The target was the Group-Specific protein from Bacillus.

Target sequence: MNLVGIENLVLPEDAELAKSLRNKKENYIKNQFLLTRIASKKNVEGKTKEFYEACKEYEACGEKAKECDKQLKELIFKKKENDRVQHVVERMREVGIKEDVIQKVLYK

Starting minibinder, 65 residues: NSHIDVAREILEDAEEAFRKSPKSNRPMTKRFAILFARLAIVVVGDRDPELRRELEAFLREVEND

Predicted starting complex, target first:
């Protein structure tokens, strides 16, 4: 397997949340697939109300999967930006910039 | 001088990241580009007036984006 684990793409404190979000996203997508089968069966059987309800659940699952994906992407971007900031801070320390000066720029 | 080298390194990395960022990330990369420019200005100080002018020009470019 050449897949990168989600925990390697996020900050360590976000690893469990990232795994949970990926699992939820995958489950919502799996549920959407199952709902297409349910909706098709209800449509063939002429059960119009049940067909409509399956379509509504399909759409709700899709929106929830999108939210999980959005949150995952935010955690990944958060890690990337934190890594870049830490690299710059280490370079500043190497040339002797005092820690209080660094912190003032970071938190201003 | 090592301060000048570090400030130039920061500028080059920030320019690449900002100018190559996709539009969806641009509000956040704009904020980080401003931060990196300010850090580099602190590092260079008065040591290299030409580099300082480049940093200030980049800061204006990002702020006006």
């Amino acid at each position: 397997m050449n897949l990168v684990g989600i925990e390697n793409l996020v900050l360590p404190e976000d690893a469990e949340l990232a795994k949970s979000l990926r699992n939820k996203k995958e489950n919502y997508i799996k549920n959407q697939f199952l709902l297409t089968r349910i909706a098709s069966k209800k449509n063939v059987e002429g059960k119009t109300k049940e067909f409509y309800e399956a379509c509504k659940e399909y759409e709700a699952c899709g929106e929830k999967a999108k939210e999980c994906d959005k949150q995952l992407k935010e955690l990944i971007f958060k890690k990337k930006e934190n890594d870049r900031v830490q690299h710059v801070v280490e370079r500043m320390r190497e040339v002797g910039i005092k820690e209080d000066v660094i912190q003032k720029v970071l938190y201003k | 001088n090592s301060h000048i080298d570090v400030a130039r390194e920061i500028l080059e990395d920030a320019e690449e990241a900002f100018r190559k960022s996709p539009k969806s990330n641009r509000p956040m990369t704009k904020r980080f580009a401003i931060l990196f420019a300010r850090l580099a200005i602190v590092v260079v100080g008065d040591r290299d007036p030409e580099l300082r002018r480049e940093l200030e020009a980049f800061l204006r470019e990002v702020e006006n984006d």

All structures and effects on binding came from comparing computed predictions, and none was measured.

The first mutant was Val6Tyr + Phe32Lys. In the starting binder, Val6 on helix 1 lay against target Arg91, and Phe32 on helix 2 covered target Glu81 and Val85. The pair was predicted to diminish binding, so the start remained the reference. The mutant could not be placed reliably on the target. Replacing an aromatic ring with a charge beside Val85 may have been costly, although the tyrosine could also have contributed.

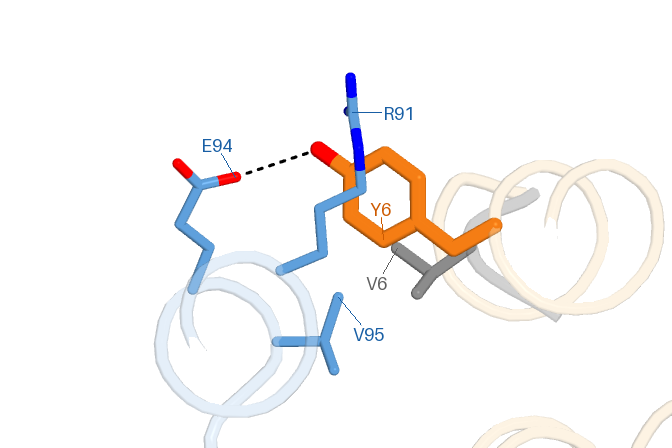
Val6Tyr with target Arg91, Glu94 and Val95, showing the old side chain in gray, the new one in orange and target residues in blue. Here and below, any dashes link polar atoms that lie close in one sampled model; some don't hold up in repeat predictions, and the text doesn't count them.

Val6Leu changed only the valine that rested on target Arg91. This mutant was predicted to bind far better and became the reference. Leu6 kept the Arg91 contact and also reached target Met92 and Val95. The extra carbon probably let it fill a hydrophobic patch that valine was too short to cover.

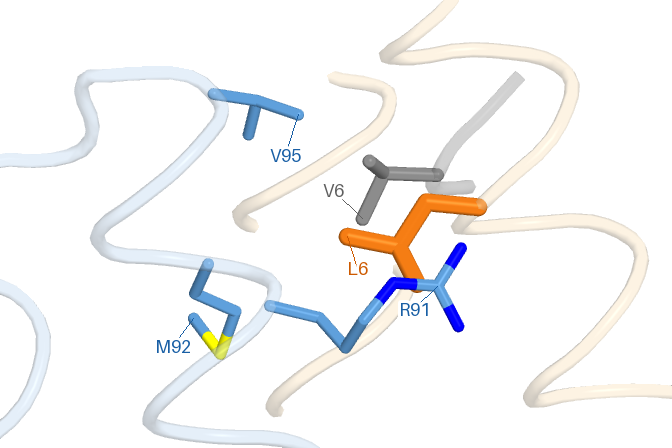
Val6Leu with target Arg91, Met92 and Val95.

His3Asp replaced a helix 1 histidine that lay against target Val95 and hydrogen-bonded to its backbone. The mutation was predicted to diminish binding sharply, and no dependable bound arrangement emerged. Aspartate is short, charged and normally unable to donate a hydrogen bond, so it plausibly reproduced neither of the histidine's roles.

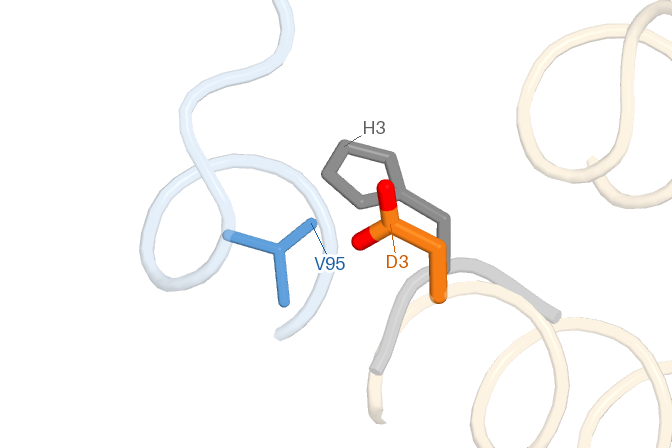
His3Asp beside target Val95.

In His3Tyr + Phe32His, the same histidine at target Val95 changed along with the phenylalanine, which in this reference touched target Glu81, Asn82 and Val85. The mutant was predicted to bind much worse. Its position was too uncertain for contacts to be read. Tyrosine may have been too long for the backbone hydrogen bond, and histidine too small and polar to stand in for Phe32.

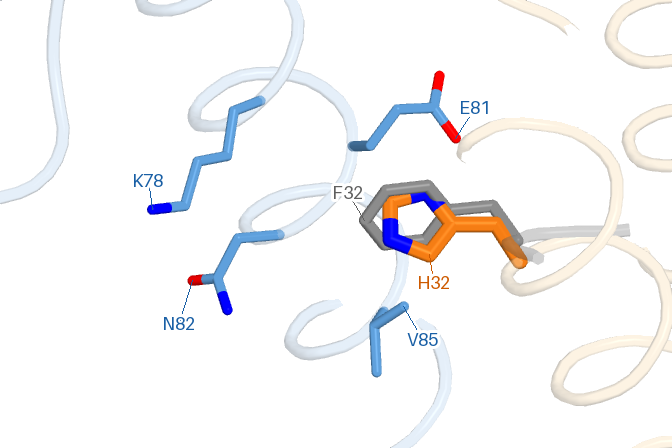
Phe32His with target Lys78, Glu81, Asn82 and Val85.

Ile10Phe + Leu39Lys altered both helices where they met target Val88. Ile10 touched that valine, while Leu39 spanned target Val88, Met92 and Val105. Together the mutations were predicted to diminish binding greatly, leaving no trustworthy complex. Burying a lysine among nonpolar side chains seemed the likeliest cause, though crowding by the phenylalanine could not be excluded.

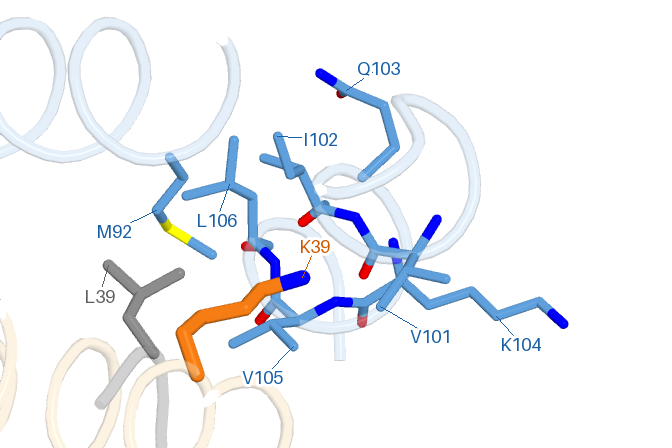
Leu39Lys laid onto the reference pose, with target residues including Met92, Val101, Val105 and Leu106.

Next came His3Ile + Leu35Trp. His3 supplied the hydrogen bond to target Val95, and Leu35 on helix 2 sat among target Val85, Val105 and Leu106. This combination was predicted to bind far worse, and it had no well-defined docking. Isoleucine has no side-chain group for hydrogen bonding, and tryptophan may have overfilled a space suited to leucine.

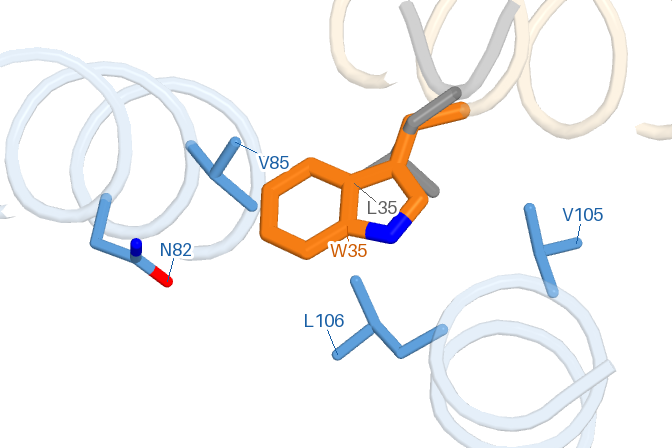
Leu35Trp superimposed on the reference pose, with target Asn82, Val85, Val105 and Leu106.

His3Val, on its own, put a small branched side chain in place of the histidine at target Val95. It was predicted to diminish binding. Val3 still touched Val95, but the backbone hydrogen bond was gone, and binder Leu6 lost contact with target Met92. Nonpolar contact alone was apparently insufficient here, perhaps because the hydrogen bond helped seat this end of helix 1.

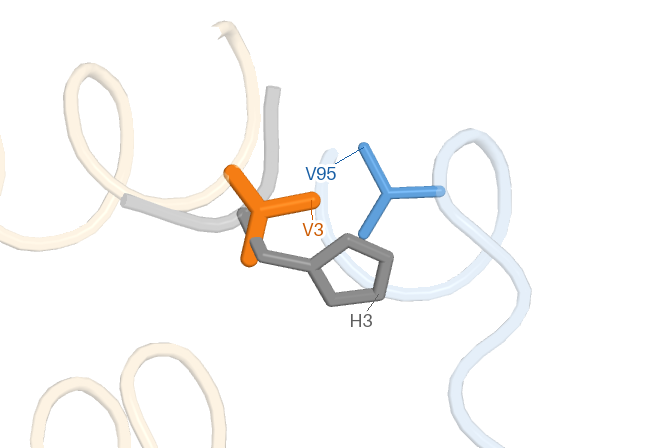
His3Val beside target Val95.

His3Met + Arg38Trp combined another replacement of the Val95 partner with a change to a helix 2 arginine that only grazed target Val105. The binder was predicted to bind much worse, with no reliable placement. Loss of the histidine's hydrogen bond would fit the other position 3 mutants, but the effect of the bulky tryptophan could not be separated from it.

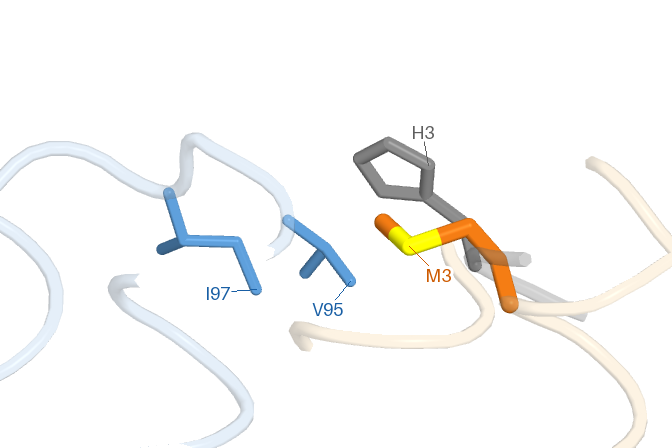
His3Met with target Val95 and Ile97.

Met28Trp + Phe32Gly redistributed bulk along helix 2, where Met28 lay on target Phe77 and Lys78, and Phe32 on target Glu81, Asn82 and Val85. The exchange was predicted to diminish binding. Trp28 kept the methionine's partners without adding any, whereas Gly32 retained only a faint contact with Glu81. The missing ring was the likely cost, and glycine may also have loosened the helix.

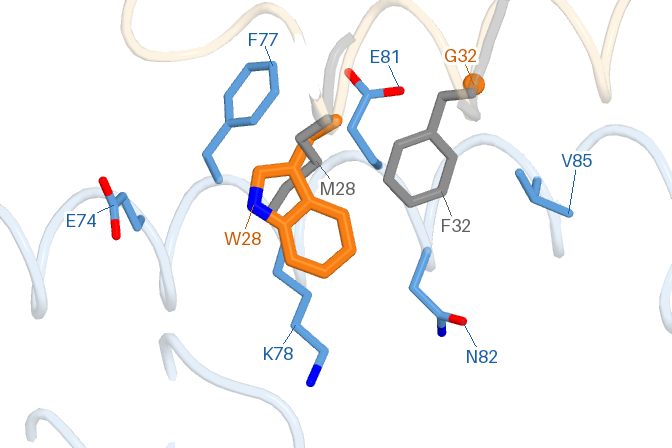
Met28Trp + Phe32Gly with target Glu74, Phe77, Lys78, Glu81, Asn82 and Val85.

Met28Phe + Leu39Lys changed the methionine at target Phe77 and Lys78 together with the leucine at target Val88, Met92 and Val105. This mutant was predicted to bind far worse, and its contacts could not be assigned. It shared Leu39Lys with an earlier mutant that fared similarly, which strengthened the suspicion against the lysine without isolating it.

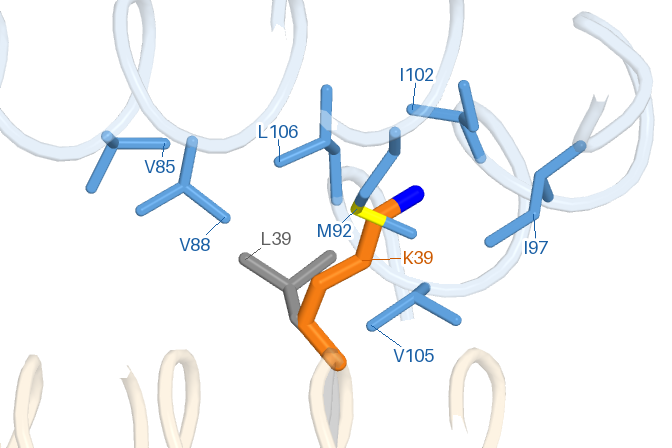
Leu39Lys overlaid on the reference pose, with target residues including Val85, Val88, Met92 and Val105.

Leu6Arg + Leu39Arg replaced the leucines flanking target Met92, the first also touching Arg91 and Val95 and the second Val88 and Val105. The arginines were predicted to diminish binding severely. No credible complex was obtained. Both presumably brought charge onto a hydrophobic surface, and binder Arg6 may also have been repelled by target Arg91.

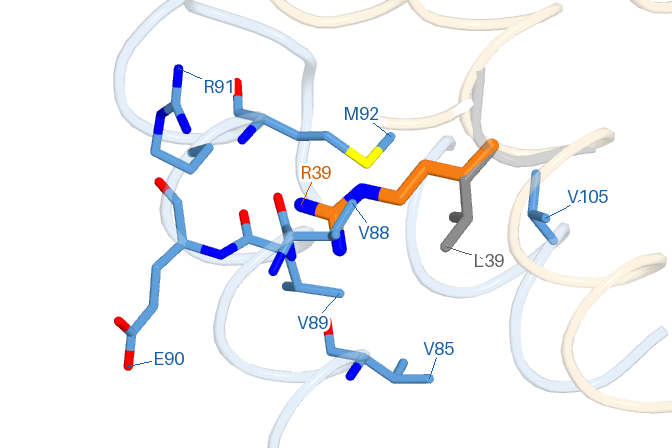
Leu39Arg laid onto the reference pose, with target residues including Val88, Arg91, Met92 and Val105.

Met28Ile + Leu39Ala shortened the side chain on target Phe77 and Lys78 and the one among target Val88, Met92 and Val105. The result was predicted to bind much worse. Ile28 touched only Phe77 and Ala39 only Met92. Binder Val42 gained contact with target Val105, but binder Leu35 lost that residue and Leu6 lost Met92. Alanine probably left the hydrophobic patch underfilled, suggesting that size mattered at position 39 as well as polarity, although Ile28 may have shared the cost.

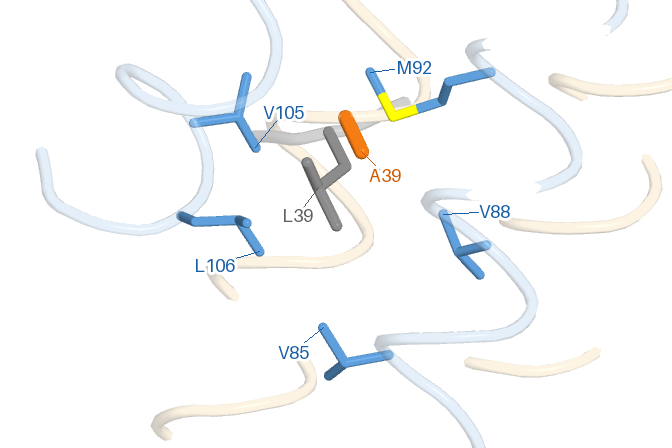
Leu39Ala with target Val85, Val88, Met92, Val105 and Leu106.

In Glu9His + Thr29Gly, the helix 1 glutamate had formed a salt bridge with target Arg91, while the helix 2 threonine had just brushed target Phe77. The pair was predicted to boost binding and joined Leu6 in the reference. His9 made only marginal contact with Arg91, as did Gly29 with Phe77. The gains lay elsewhere: binder Asp13 and Glu16 formed salt bridges with target Arg84, and Glu16 also rested against it. The binder may have settled differently against the target, but neither mutation could be credited alone.

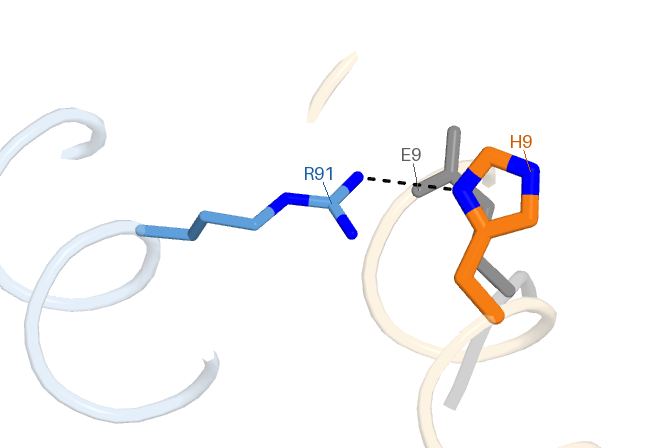
Glu9His beside target Arg91.

Ala17Ser + Asn25Met changed a helix 1 alanine that scarcely reached target Glu81 and a loop asparagine lying on target Glu74 and Phe77. This mutant was predicted to bind better, and both mutations were carried into the reference. Ser17 hydrogen-bonded to target Glu81 and Arg84. Met25 kept the asparagine's partners and extended to target Lys73, although binder Ser24 lost contact with target Lys70. Either a small hydroxyl beside charged residues or a longer nonpolar side chain along the target helix could have explained the gain.

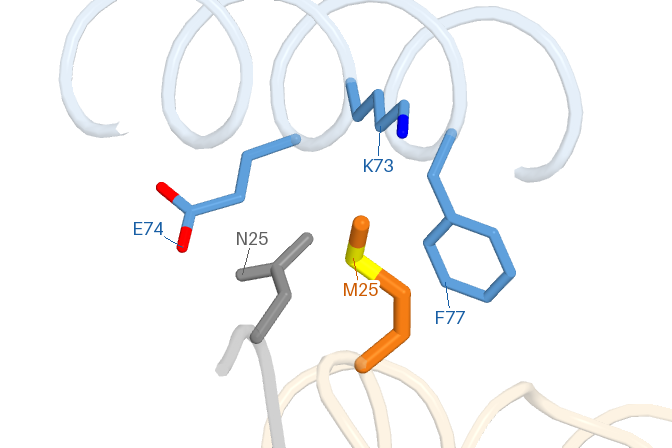
Asn25Met with target Lys73, Glu74 and Phe77.

Ser21Met + Met28His altered the surroundings of target Phe77, which both the loop serine and Met28 touched, the latter also reaching target Lys78. These mutations were predicted to diminish binding greatly. Both new residues still met Phe77, and only the Lys78 contact disappeared, which hardly explained so large an effect. A longer side chain in the loop or a rigid polar ring at position 28 may have fitted poorly.

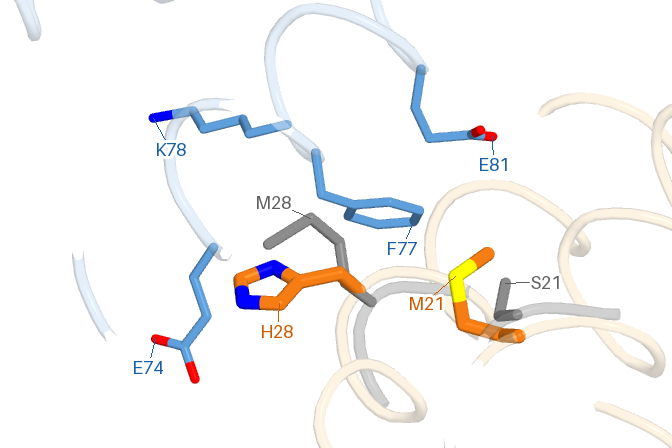
Ser21Met + Met28His with target Glu74, Phe77, Lys78 and Glu81.

Asp13Leu + Phe32Tyr replaced the aspartate that was salt-bridged to target Arg84 and added a hydroxyl to the ring on target Glu81, Asn82 and Val85. Predicted binding was essentially unchanged, and the reference was kept. Leu13 lost the salt bridge but still lay against Arg84 and hydrogen-bonded to it through the binder backbone. Tyr32 preserved the ring's contacts and added a hydrogen bond to Asn82. Binder Glu16 and Pro22 no longer nestled against target Arg84 and Phe77, respectively, so gains and losses may have cancelled.

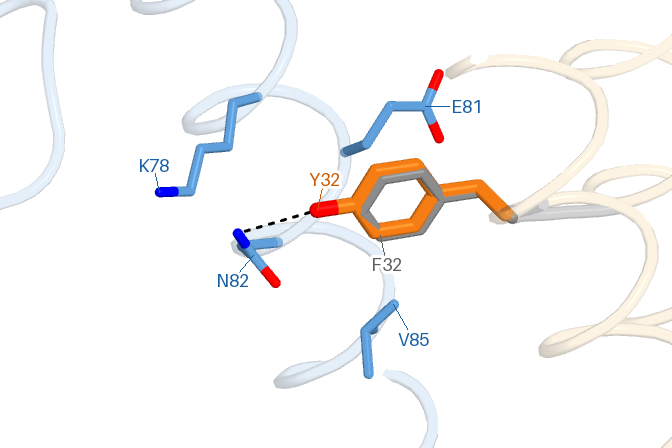
Phe32Tyr with target Lys78, Glu81, Asn82 and Val85.

Gly29Ile put a branched side chain where glycine had been only just within reach of target Phe77. The mutant was predicted to bind worse. Ile29 did make firm contact with Phe77, but binder Asp13 lost its salt bridge to target Arg84, and neither Asp13 nor Glu16 still lay against that arginine. These interactions had also been absent with threonine at position 29, suggesting that a branched residue there hindered the approach of helix 1 to Arg84.

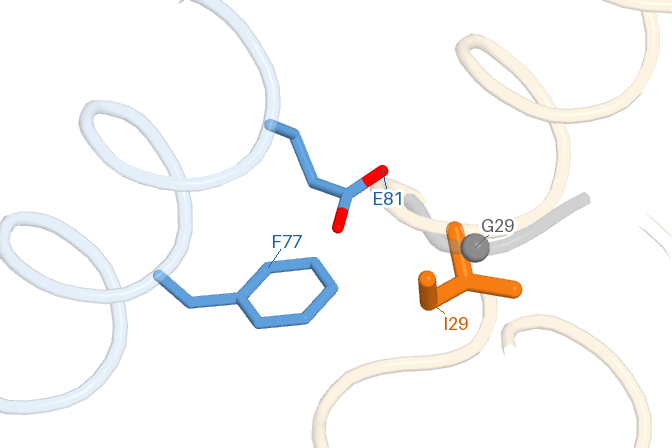
Gly29Ile with target Phe77 and Glu81.

Asn1Ser + Met28Gln changed the binder's first residue, which had no persistent target contact, and the methionine on target Phe77 and Lys78. It was predicted to bind about as well as the reference and was not carried forward. Ser1 likewise found no stable partner. Gln28 stayed on Phe77, gave up Lys78 and hydrogen-bonded to the backbone of target Glu74. A flexible, unbranched side chain of similar length seemed an adequate substitute, with the new bond perhaps offsetting the lost contact.

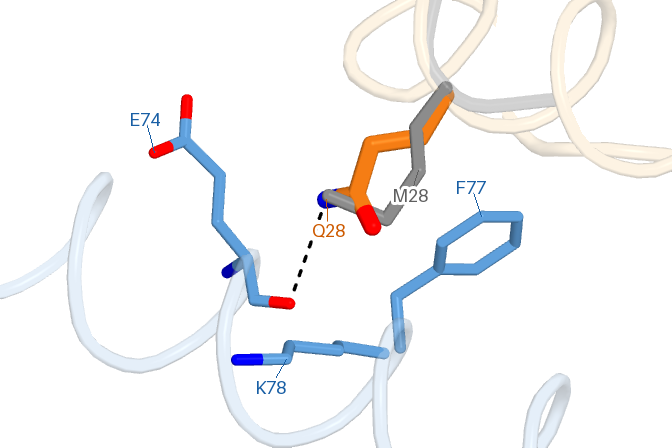
Met28Gln with target Glu74, Phe77 and Lys78.

The best design overall carried Val6Leu + Glu9His + Ala17Ser + Asn25Met + Thr29Gly. It was predicted to bind far better than the start, and its interface was modelled with confidence.

Final sequence: NSHIDLARHILEDAEESFRKSPKSMRPMGKRFAILFARLAIVVVGDRDPELRRELEAFLREVEND

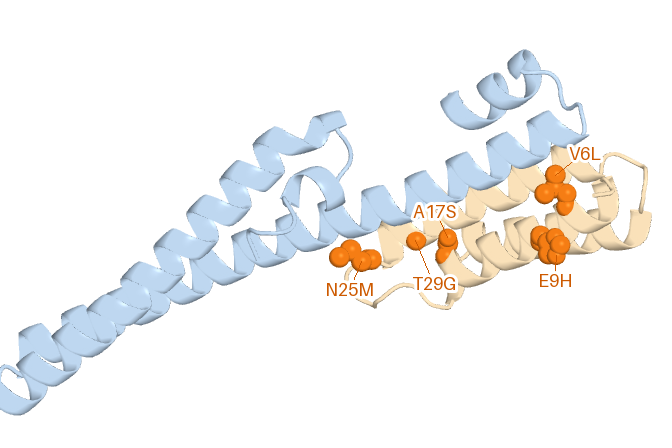
The whole final complex, with the target in pale blue, the binder in pale orange and the side chains that differ from the start as orange spheres.

Taken together, the predictions favored a binder that covered the target's hydrophobic surface with well-sized nonpolar side chains. Leucine at binder position 6, reaching target Arg91, Met92 and Val95, gave the clearest single gain. Beside it, His3 hydrogen-bonded to the Val95 backbone, and every mutant lacking it was predicted to bind worse. Binder Leu35 and Leu39 together covered target Val85, Met92, Val105 and Leu106, supported by binder Ile10, Phe36, Val42 and Val43. Position 32 appeared to need a phenylalanine or tyrosine ring over target Glu81, Asn82 and Val85, although positions 32, 35 and 39 were only ever changed alongside others.

Around target Glu81 and Arg84, the favored design offered polar partners: Ser17 for hydrogen bonds, and Asp13 and Glu16 for salt bridges, with Asp13 replaceable when Tyr32 was present. Near target Phe77, the predictions favored methionine at binder position 25, methionine or glutamine at 28, and glycine at 29. They argued against charges at positions 3, 6, 32 and 39, against stripping down the side chains at 32 or 39, and more tentatively against tryptophan at 35. They also disfavored a branched residue at 29, where an added contact with Phe77 came with the loss of interactions at Arg84.